# A nanobody against a TrmB N-terminal domain protein

The surface covered by the binder was a stretch of helix, with neighbouring loops and part of a strand, on a transcription regulator TrmB N-terminal domain-containing protein from Thermoprotei. It mixed nonpolar side chains with acidic and basic ones.

Target sequence: MILDRVFVKTLYMEVLETFLENPNTVMSISEISRKLNKNVGSVFRIIPELKRRNIVEELQVSPKRYAYRLNLDDPIVVRLYEFYISLRKTVEVPKPR

Starting nanobody sequence: QVQLQESGGGTVQPGGSLKLSCSAAPEIASSLKSMGWFRQAPGQEREFVAGIHLSVDVTYYADSVKGRFTISRDNAMNAVYLQMNSVKAEDTAVYYCAAAREVVPLSKRDFYDYWGQGTQVTVSS

Here is the predicted structure of the unmutated complex.
Amino acid sequence: MILDRVFVKTLYMEVLETFLENPNTVMSISEISRKLNKNVGSVFRIIPELKRRNIVEELQVSPKRYAYRLNLDDPIVVRLYEFYISLRKTVEVPKPR
Amino acid sequence: QVQLQESGGGTVQPGGSLKLSCSAAPEIASSLKSMGWFRQAPGQEREFVAGIHLSVDVTYYADSVKGRFTISRDNAMNAVYLQMNSVKAEDTAVYYCAAAREVVPLSKRDFYDYWGQGTQVTVSS
Repeated sequence: MILDRVFVKTLYMEVLETFLENPNTVMSISEISRKLNKNVGSVFRIIPELKRRNIVEELQVSPKRYAYRLNLDDPIVVRLYEFYISLRKTVEVPKPR
Repeated sequence: QVQLQESGGGTVQPGGSLKLSCSAAPEIASSLKSMGWFRQAPGQEREFVAGIHLSVDVTYYADSVKGRFTISRDNAMNAVYLQMNSVKAEDTAVYYCAAAREVVPLSKRDFYDYWGQGTQVTVSS
């Protein structure tokens, strides 16, 4: 997790980073829970807050199933994504030989 | 000098198909991170149609075109395409290509740095 270099590590921040690392991936609550090795109920309580803030968009993938994707059509979220990519590049740049 | 060039406009029957192309000049092509298509009908404001974040291939569509239009890109040709299927009379407009040097909210026209001159699409009704 890279964001914990700046912010307190919480489940909210772990779920947020999962979307930032996977901007083109549509994920269900169960898929997010498995990626993070966390309780499904805990992730279920985080997703509504991310929706309310326009951080993720909700997509109906079947009549009774919903999934979520990072909302790169929101002005704040695109800035957050660019910050994350910048931070990731800084941490992941190999040292010169 | 022209920085974005649209092509492929023309007349099409309702229910038909048309493919638009947008080429970026070599001088700007490597700097682009977002591209989109907008359209303007007479007496209306320019409205978002479809967009793509080039580094991650994330796409967005206006509700009015979802399931009918597809945006795509060709890295080798510095080009972005709009495949228009099942066209309707209300799709008649001048279509503009737009591009930005940053990841931008694709539906928000004010965030784009470059604009093409537009290509006319006419759906005969």

All structures were modelled, and every effect on binding is a prediction rather than a measurement. Residues are numbered sequentially along each chain, not by an antibody scheme. Each variant was built on the working design, the best so far, and compared with it. The starting nanobody had no reliably modelled position on the target.

## Val56Asp + Val58Leu + Val103Trp

Carrying Val56Asp + Val58Leu + Val103Trp, the binder was predicted to attach about as firmly as before. Neither the added charge and bulk in CDR2 nor the indole in CDR3 settled its placement, so the starting sequence stayed.

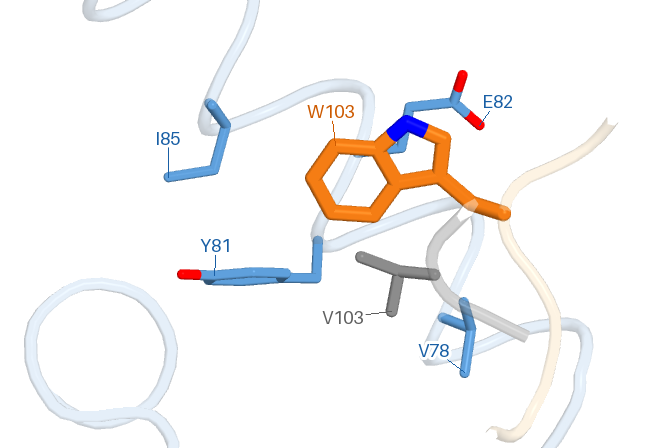
Val103Trp with target Val78, Tyr81, Glu82 and Ile85; in close-ups the old side chain is gray, the new one orange and target residues blue. Here and below, any dashes link polar atoms that lie close in one sampled model; the description keeps to bonds found in a majority of the models.

## Tyr60Gln

Swapping in Tyr60Gln left a weaker predicted binder, which was set aside. An amide replaced an aromatic ring in CDR2, but without a dependable complex the loss could not be traced to contacts.

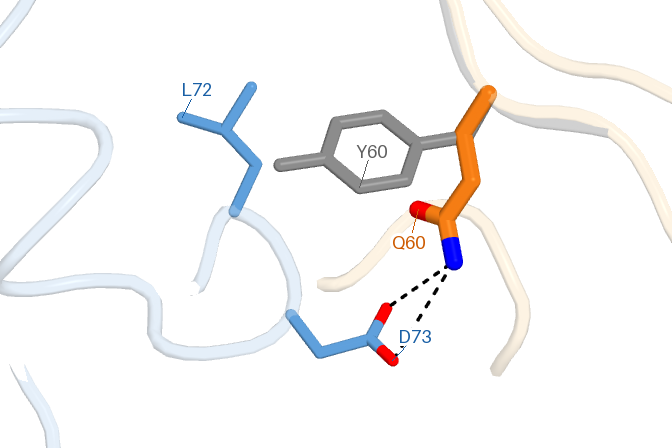
Tyr60Gln near target Leu72 and Asp73, with the old binder laid onto the new pose.

## Val104Gly

With Val104Gly, the binder was expected to bind worse, and valine was kept. Glycine may have loosened CDR3, although the placement remained too uncertain to tell.

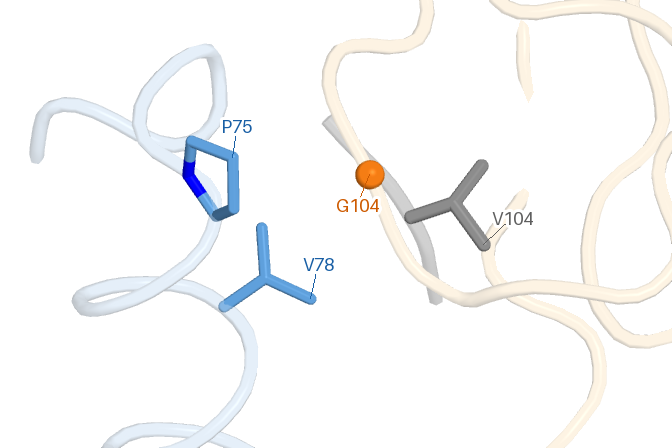
Val104Gly with target Pro75 and Val78.

## Val56Trp + Tyr60Met + Glu102Pro

The Val56Trp + Tyr60Met + Glu102Pro variant was computed to be weaker than the working design and was dropped. It reshaped CDR2 and exchanged a CDR3 acid for rigid proline, with no credible interface emerging.

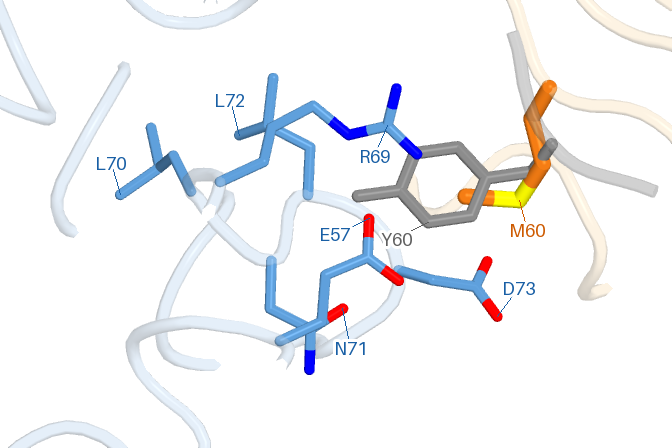
Tyr60Met with target Arg69, Leu72 and Asp73.

## Val104Asp + Ser107Ile + Lys108Val + Phe111Gln

Carrying Val104Asp + Ser107Ile + Lys108Val + Phe111Gln, the binder was predicted to attach less firmly. This redistribution of polar and nonpolar groups along CDR3 left the complex undefined and was not retained.

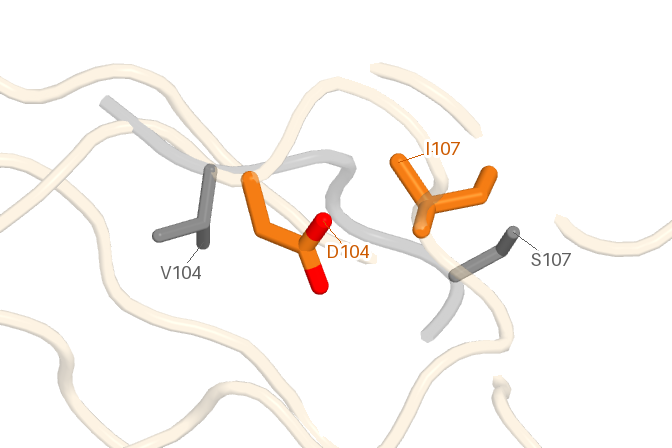
Val104Asp + Ser107Ile, with the old binder laid onto the new pose and no target residue near enough to draw.

## His53Phe + Val58Leu + Tyr60Gln

Swapping in His53Phe + Val58Leu + Tyr60Gln gave a stronger predicted binder, which became the working design. A defined complex appeared, with CDR2 Leu58 resting against the target's Pro23 and Tyr81. Phe53 grazed target Leu72, and Gln60 lightly met Asn24 and Leu72.

The nonpolar patch plausibly suited leucine, but Leu58 had appeared earlier without benefit and Gln60 alone had been unfavourable. The gain therefore belonged to the combination.

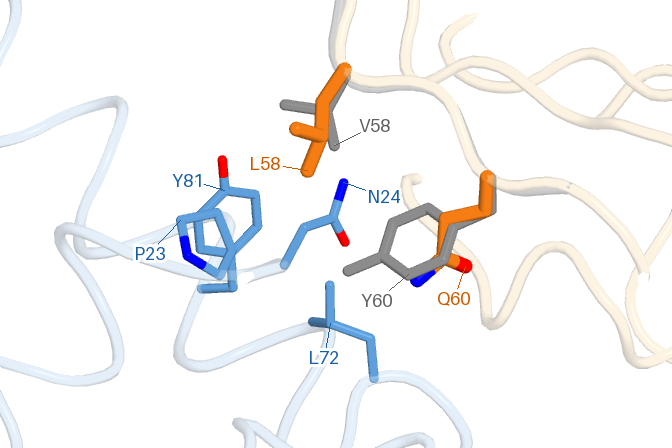
Val58Leu + Tyr60Gln with target Pro23, Asn24, Leu72 and Tyr81, the old binder laid onto the new pose.

## Ser55Ile

With Ser55Ile, the binder was expected to bind about equally well, and serine stayed. Both CDR2 residues made a backbone hydrogen bond to target Lys89, which probably explained why the side chain mattered little here.

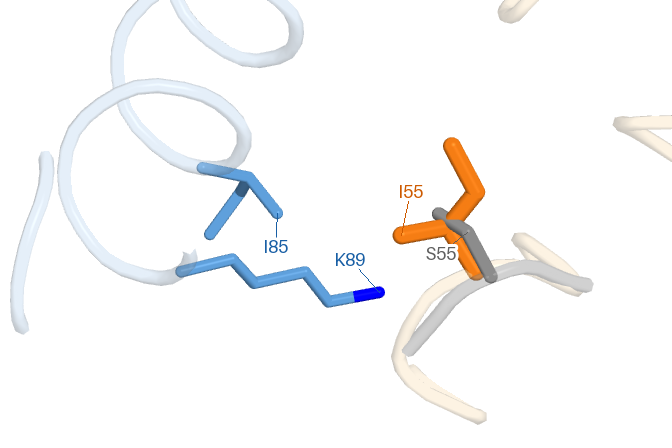
Ser55Ile with target Ile85 and Lys89.

## Ile28Thr + Val56Ile + Val103Leu + Phe111Leu

The Ile28Thr + Val56Ile + Val103Leu + Phe111Leu variant was a weaker predicted binder and was discarded. Ile28, in CDR1, had made no lasting contact, but Val56 had lain against target Ile85, Val103 against Val78 and Glu82, and Phe111 against Pro75. Although those positions stayed hydrophobic, the placement became unreliable, with no single cause identifiable.

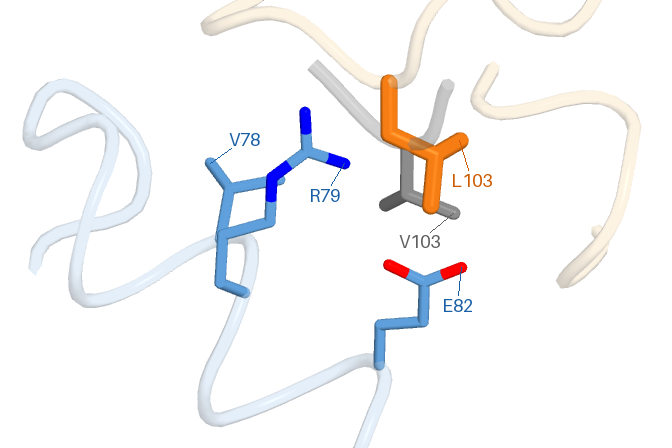
Val103Leu with target Val78, Arg79 and Glu82.

## Pro105Tyr

Carrying Pro105Tyr, the binder was predicted to attach far less firmly, so proline stayed. It had nestled against the target's Asp73, Pro75 and Val78, whereas tyrosine gave no trustworthy complex. The compact ring probably both fitted this spot and held CDR3 in shape.

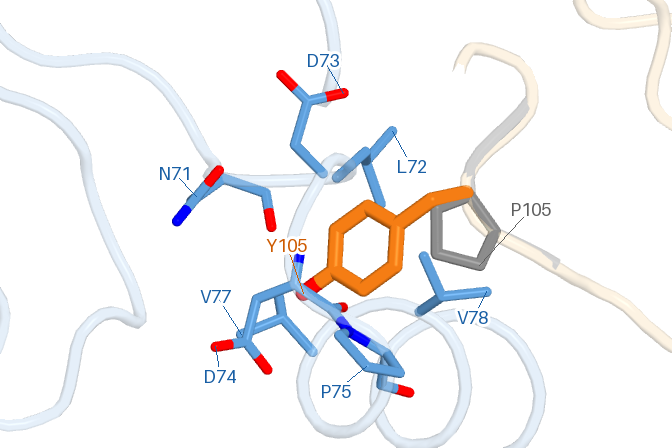
Pro105Tyr laid onto the earlier pose, with target Asp73, Pro75 and Val78.

## Val103Trp

Swapping in Val103Trp produced a far stronger predicted binder and a new working design. Valine had contacted target Val78 and Glu82; tryptophan spread across Tyr81, Glu82 and Ile85. Binder Phe53 now met Val78, while binder Lys33 lost its salt bridge to Glu82.

The broad indole apparently covered enough of the helix to outweigh that loss. Tryptophan had brought no gain in the first variant, suggesting that it depended on the accompanying CDR2 sequence.

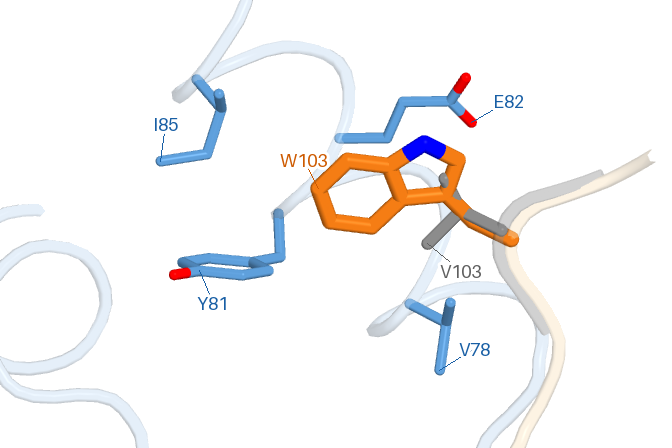
Val103Trp with target Val78, Tyr81, Glu82 and Ile85.

## Phe53Glu + Ser55Asp + Pro105Glu + Phe111Tyr

With Phe53Glu + Ser55Asp + Pro105Glu + Phe111Tyr, the binder was expected to bind far worse and was rejected. No reliable complex remained. Acids had replaced Phe53 and Pro105, both formerly against nonpolar target Val78, and Glu105 might also have been repelled by target Asp73.

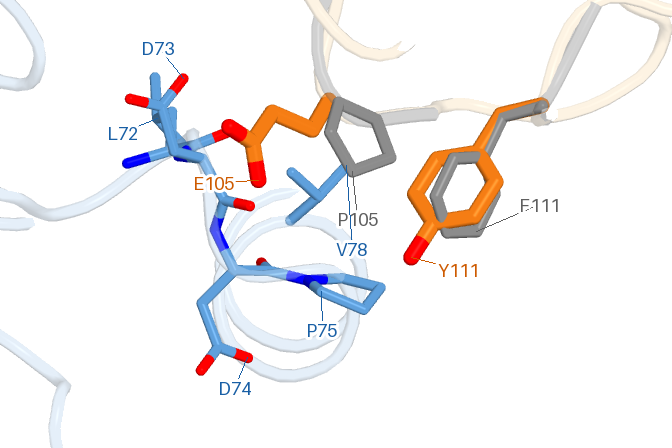
Pro105Glu + Phe111Tyr laid onto the earlier pose, with target Asp73, Pro75 and Val78.

## Phe53Tyr + Pro105Lys + Ser107Val

The Phe53Tyr + Pro105Lys + Ser107Val variant was computed to be far weaker and was not kept. Its placement was uncertain, and valine could not reproduce the hydrogen bond from CDR3 Ser107 to target Asp73. Aromatic, acidic and basic residues had now all fared badly at 105, consistent with a need for proline's shape.

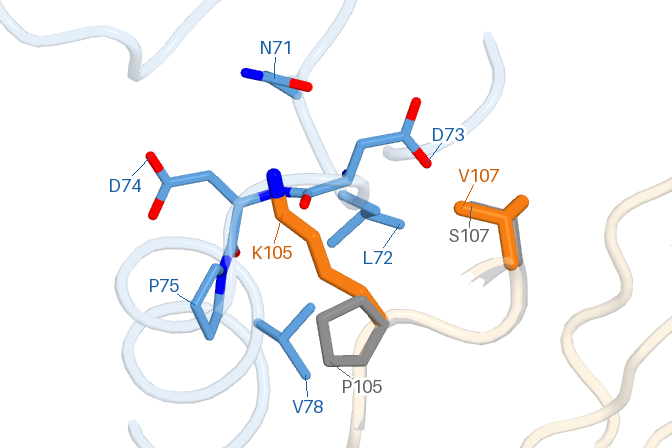
Pro105Lys + Ser107Val laid onto the earlier pose, with target Asp73, Pro75 and Val78.

## Phe53Tyr + Leu58Val + Ser107Tyr

Carrying Phe53Tyr + Leu58Val + Ser107Tyr, the binder was predicted to attach far less firmly, and the working design stood. The complex again lost definition. Valine may have been too short to match leucine's contacts with target Pro23, Asn24 and Tyr81, though either tyrosine could also have interfered.

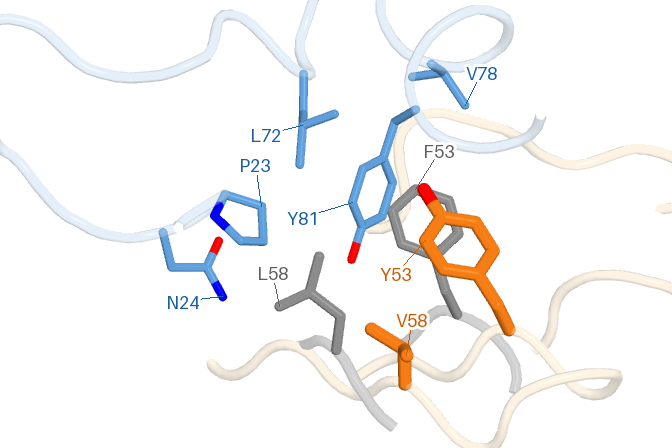
Leu58Val + Phe53Tyr with target Pro23, Asn24, Val78 and Tyr81.

## Phe53Leu + Gln60Arg + Phe111Leu

Swapping in Phe53Leu + Gln60Arg + Phe111Leu left a far weaker predicted binder, which was dropped. Leu53 contacted target Tyr81 instead of Val78, and Leu111 did not maintain the contact with Pro75. Arg60 traded packing against target Leu72 for a hydrogen bond to Asn24, but lay near the like-charged Arg69. Repulsion and lost aromatic packing may have outweighed the new contacts.

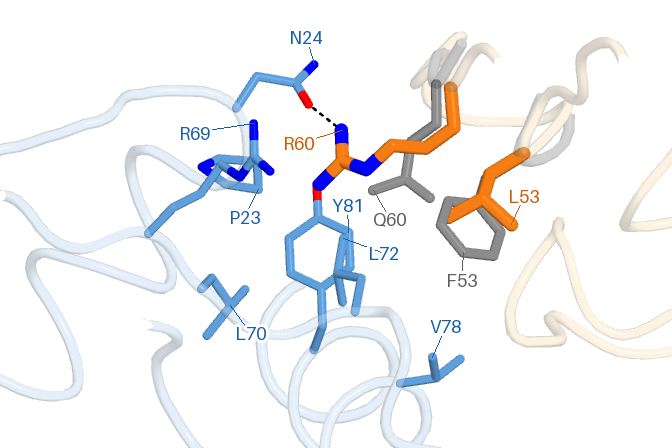
Gln60Arg + Phe53Leu with target Asn24, Arg69, Leu72, Val78 and Tyr81.

## Phe53His + Val56Ile + Leu58Tyr + Arg101Glu

With Phe53His + Val56Ile + Leu58Tyr + Arg101Glu, the binder was expected to bind far worse and was set aside. Its position shifted: His53 left target Val78 for Leu72, Ile56 left Ile85 for Pro23 and Asn24, and Tyr58 left Tyr81, hydrogen bonding to the backbone of Leu70 and Leu72. Position 101, in CDR3, made no steady contact either way.

Binder Trp103 also lost target Ile85. The new hydrogen bonds apparently did not compensate for reduced coverage of the helix.

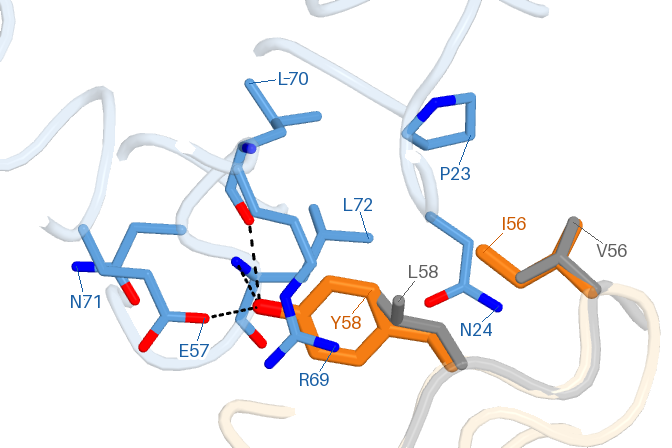
Leu58Tyr + Val56Ile with target Pro23, Asn24, Leu70 and Leu72, the old binder laid onto the new pose.

## Phe53Tyr + Thr59Ser + Ser107Phe

The Phe53Tyr + Thr59Ser + Ser107Phe variant was a far weaker predicted binder, had no dependable placement and was discarded. Serine could in principle have kept the backbone hydrogen bond from CDR2 Thr59 to target Asn24. A hydroxyl near target Val78 or bulk beside Asp73 seemed likelier causes, but Tyr53 never appeared without a change at 107.

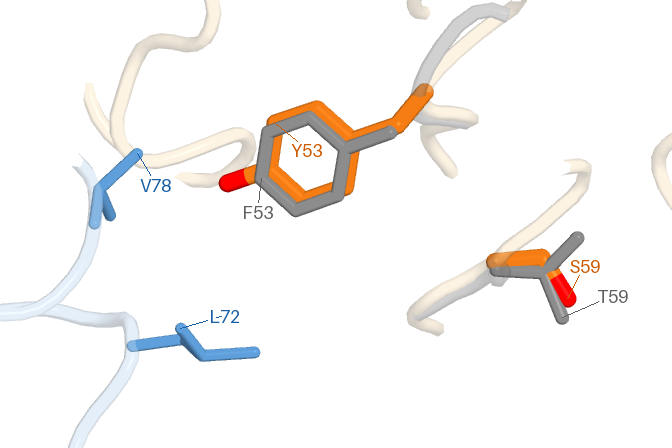
Phe53Tyr + Thr59Ser laid onto the earlier pose, with target Leu72 and Val78.

## Val56Thr + Val104Thr + Lys108Arg

Carrying Val56Thr + Val104Thr + Lys108Arg, the binder was predicted to attach far less firmly and was not retained. Thr56 still lay against target Ile85, and Thr104 still skimmed Val78. In CDR3, Arg108 replaced lysine's packing on target Asp73 with a hydrogen bond to its backbone, while binder Gln60 lost Leu72. These modest changes did not explain so large a decline.

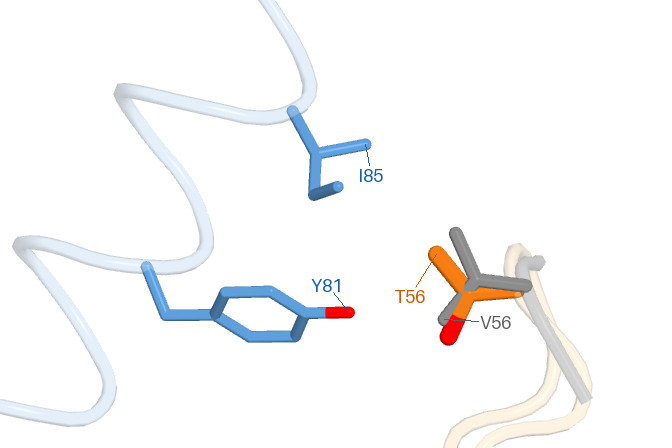
Val56Thr with target Tyr81 and Ile85.

## Val56Asp + Val104Ile + Ser107Lys + Phe111Tyr

Swapping in Val56Asp + Val104Ile + Ser107Lys + Phe111Tyr gave a stronger predicted binder, which became the working design. Asp56 kept the contact with target Ile85 and added packing and a hydrogen bond to Tyr81, whose hydroxyl is a natural partner for a carboxylate. Ile104 still brushed target Val78, Tyr111 stayed on Pro75, and Lys107 only grazed Asp73, giving up serine's hydrogen bond.

Elsewhere, binder Phe53 reached target Tyr81 and Ser55 formed hydrogen bonds with Lys89, while Gln60 lost Leu72. Closer engagement of the helix plausibly helped, but no replacement could be credited alone.

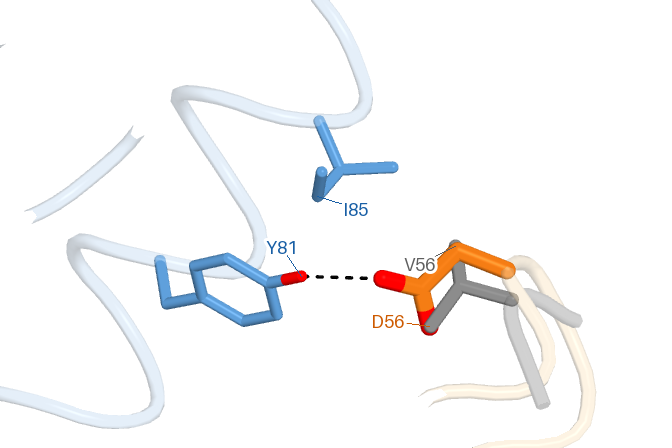
Val56Asp with target Tyr81 and Ile85.

## The final design and the target's preferences

That variant was the best overall, with a confidently modelled interface and far stronger predicted binding than the start. It carried His53Phe + Val56Asp + Val58Leu + Tyr60Gln + Val103Trp + Val104Ile + Ser107Lys + Phe111Tyr.

Final nanobody sequence: QVQLQESGGGTVQPGGSLKLSCSAAPEIASSLKSMGWFRQAPGQEREFVAGIFLSDDLTQYADSVKGRFTISRDNAMNAVYLQMNSVKAEDTAVYYCAAAREWIPLKKRDYYDYWGQGTQVTVSS

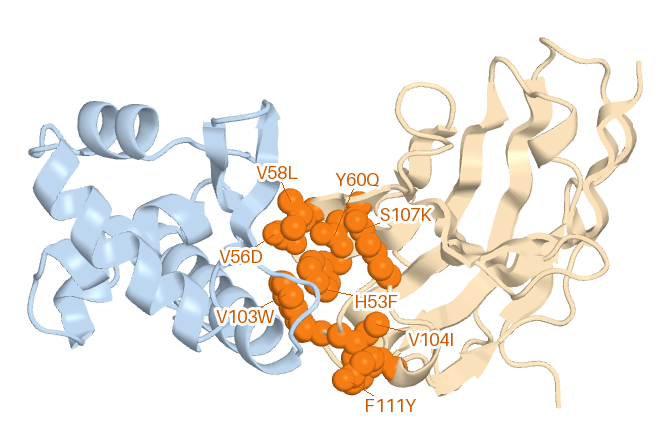
The final complex, with the target pale blue, the binder pale orange and side chains differing from the start as orange spheres.

The predictions favoured covering the target's Val78, Tyr81 and Ile85 with nonpolar side chains. Single replacements gave the clearest support to a broad indole at binder position 103 and a compact proline at 105, the latter against target Asp73, Pro75 and Val78. Combined replacements pointed to phenylalanine at 53, leucine at 58 and an aromatic ring at 111, facing target Pro75.

Polar contacts bordered this core: binder Asp56 paired with target Tyr81, Ser55 with Lys89, Glu102 with Arg79 through a salt bridge, and Thr59 with Asn24 through the backbone, while binder Lys108 rested on Asp73.

The predictions disfavoured replacing Pro105 and, less conclusively, altering Phe53 or putting hydrophobic or aromatic residues at 107. They also cautioned against more positive charge near target Arg69, already close to the binder's framework Lys66, and against trading helix packing for hydrogen bonds elsewhere.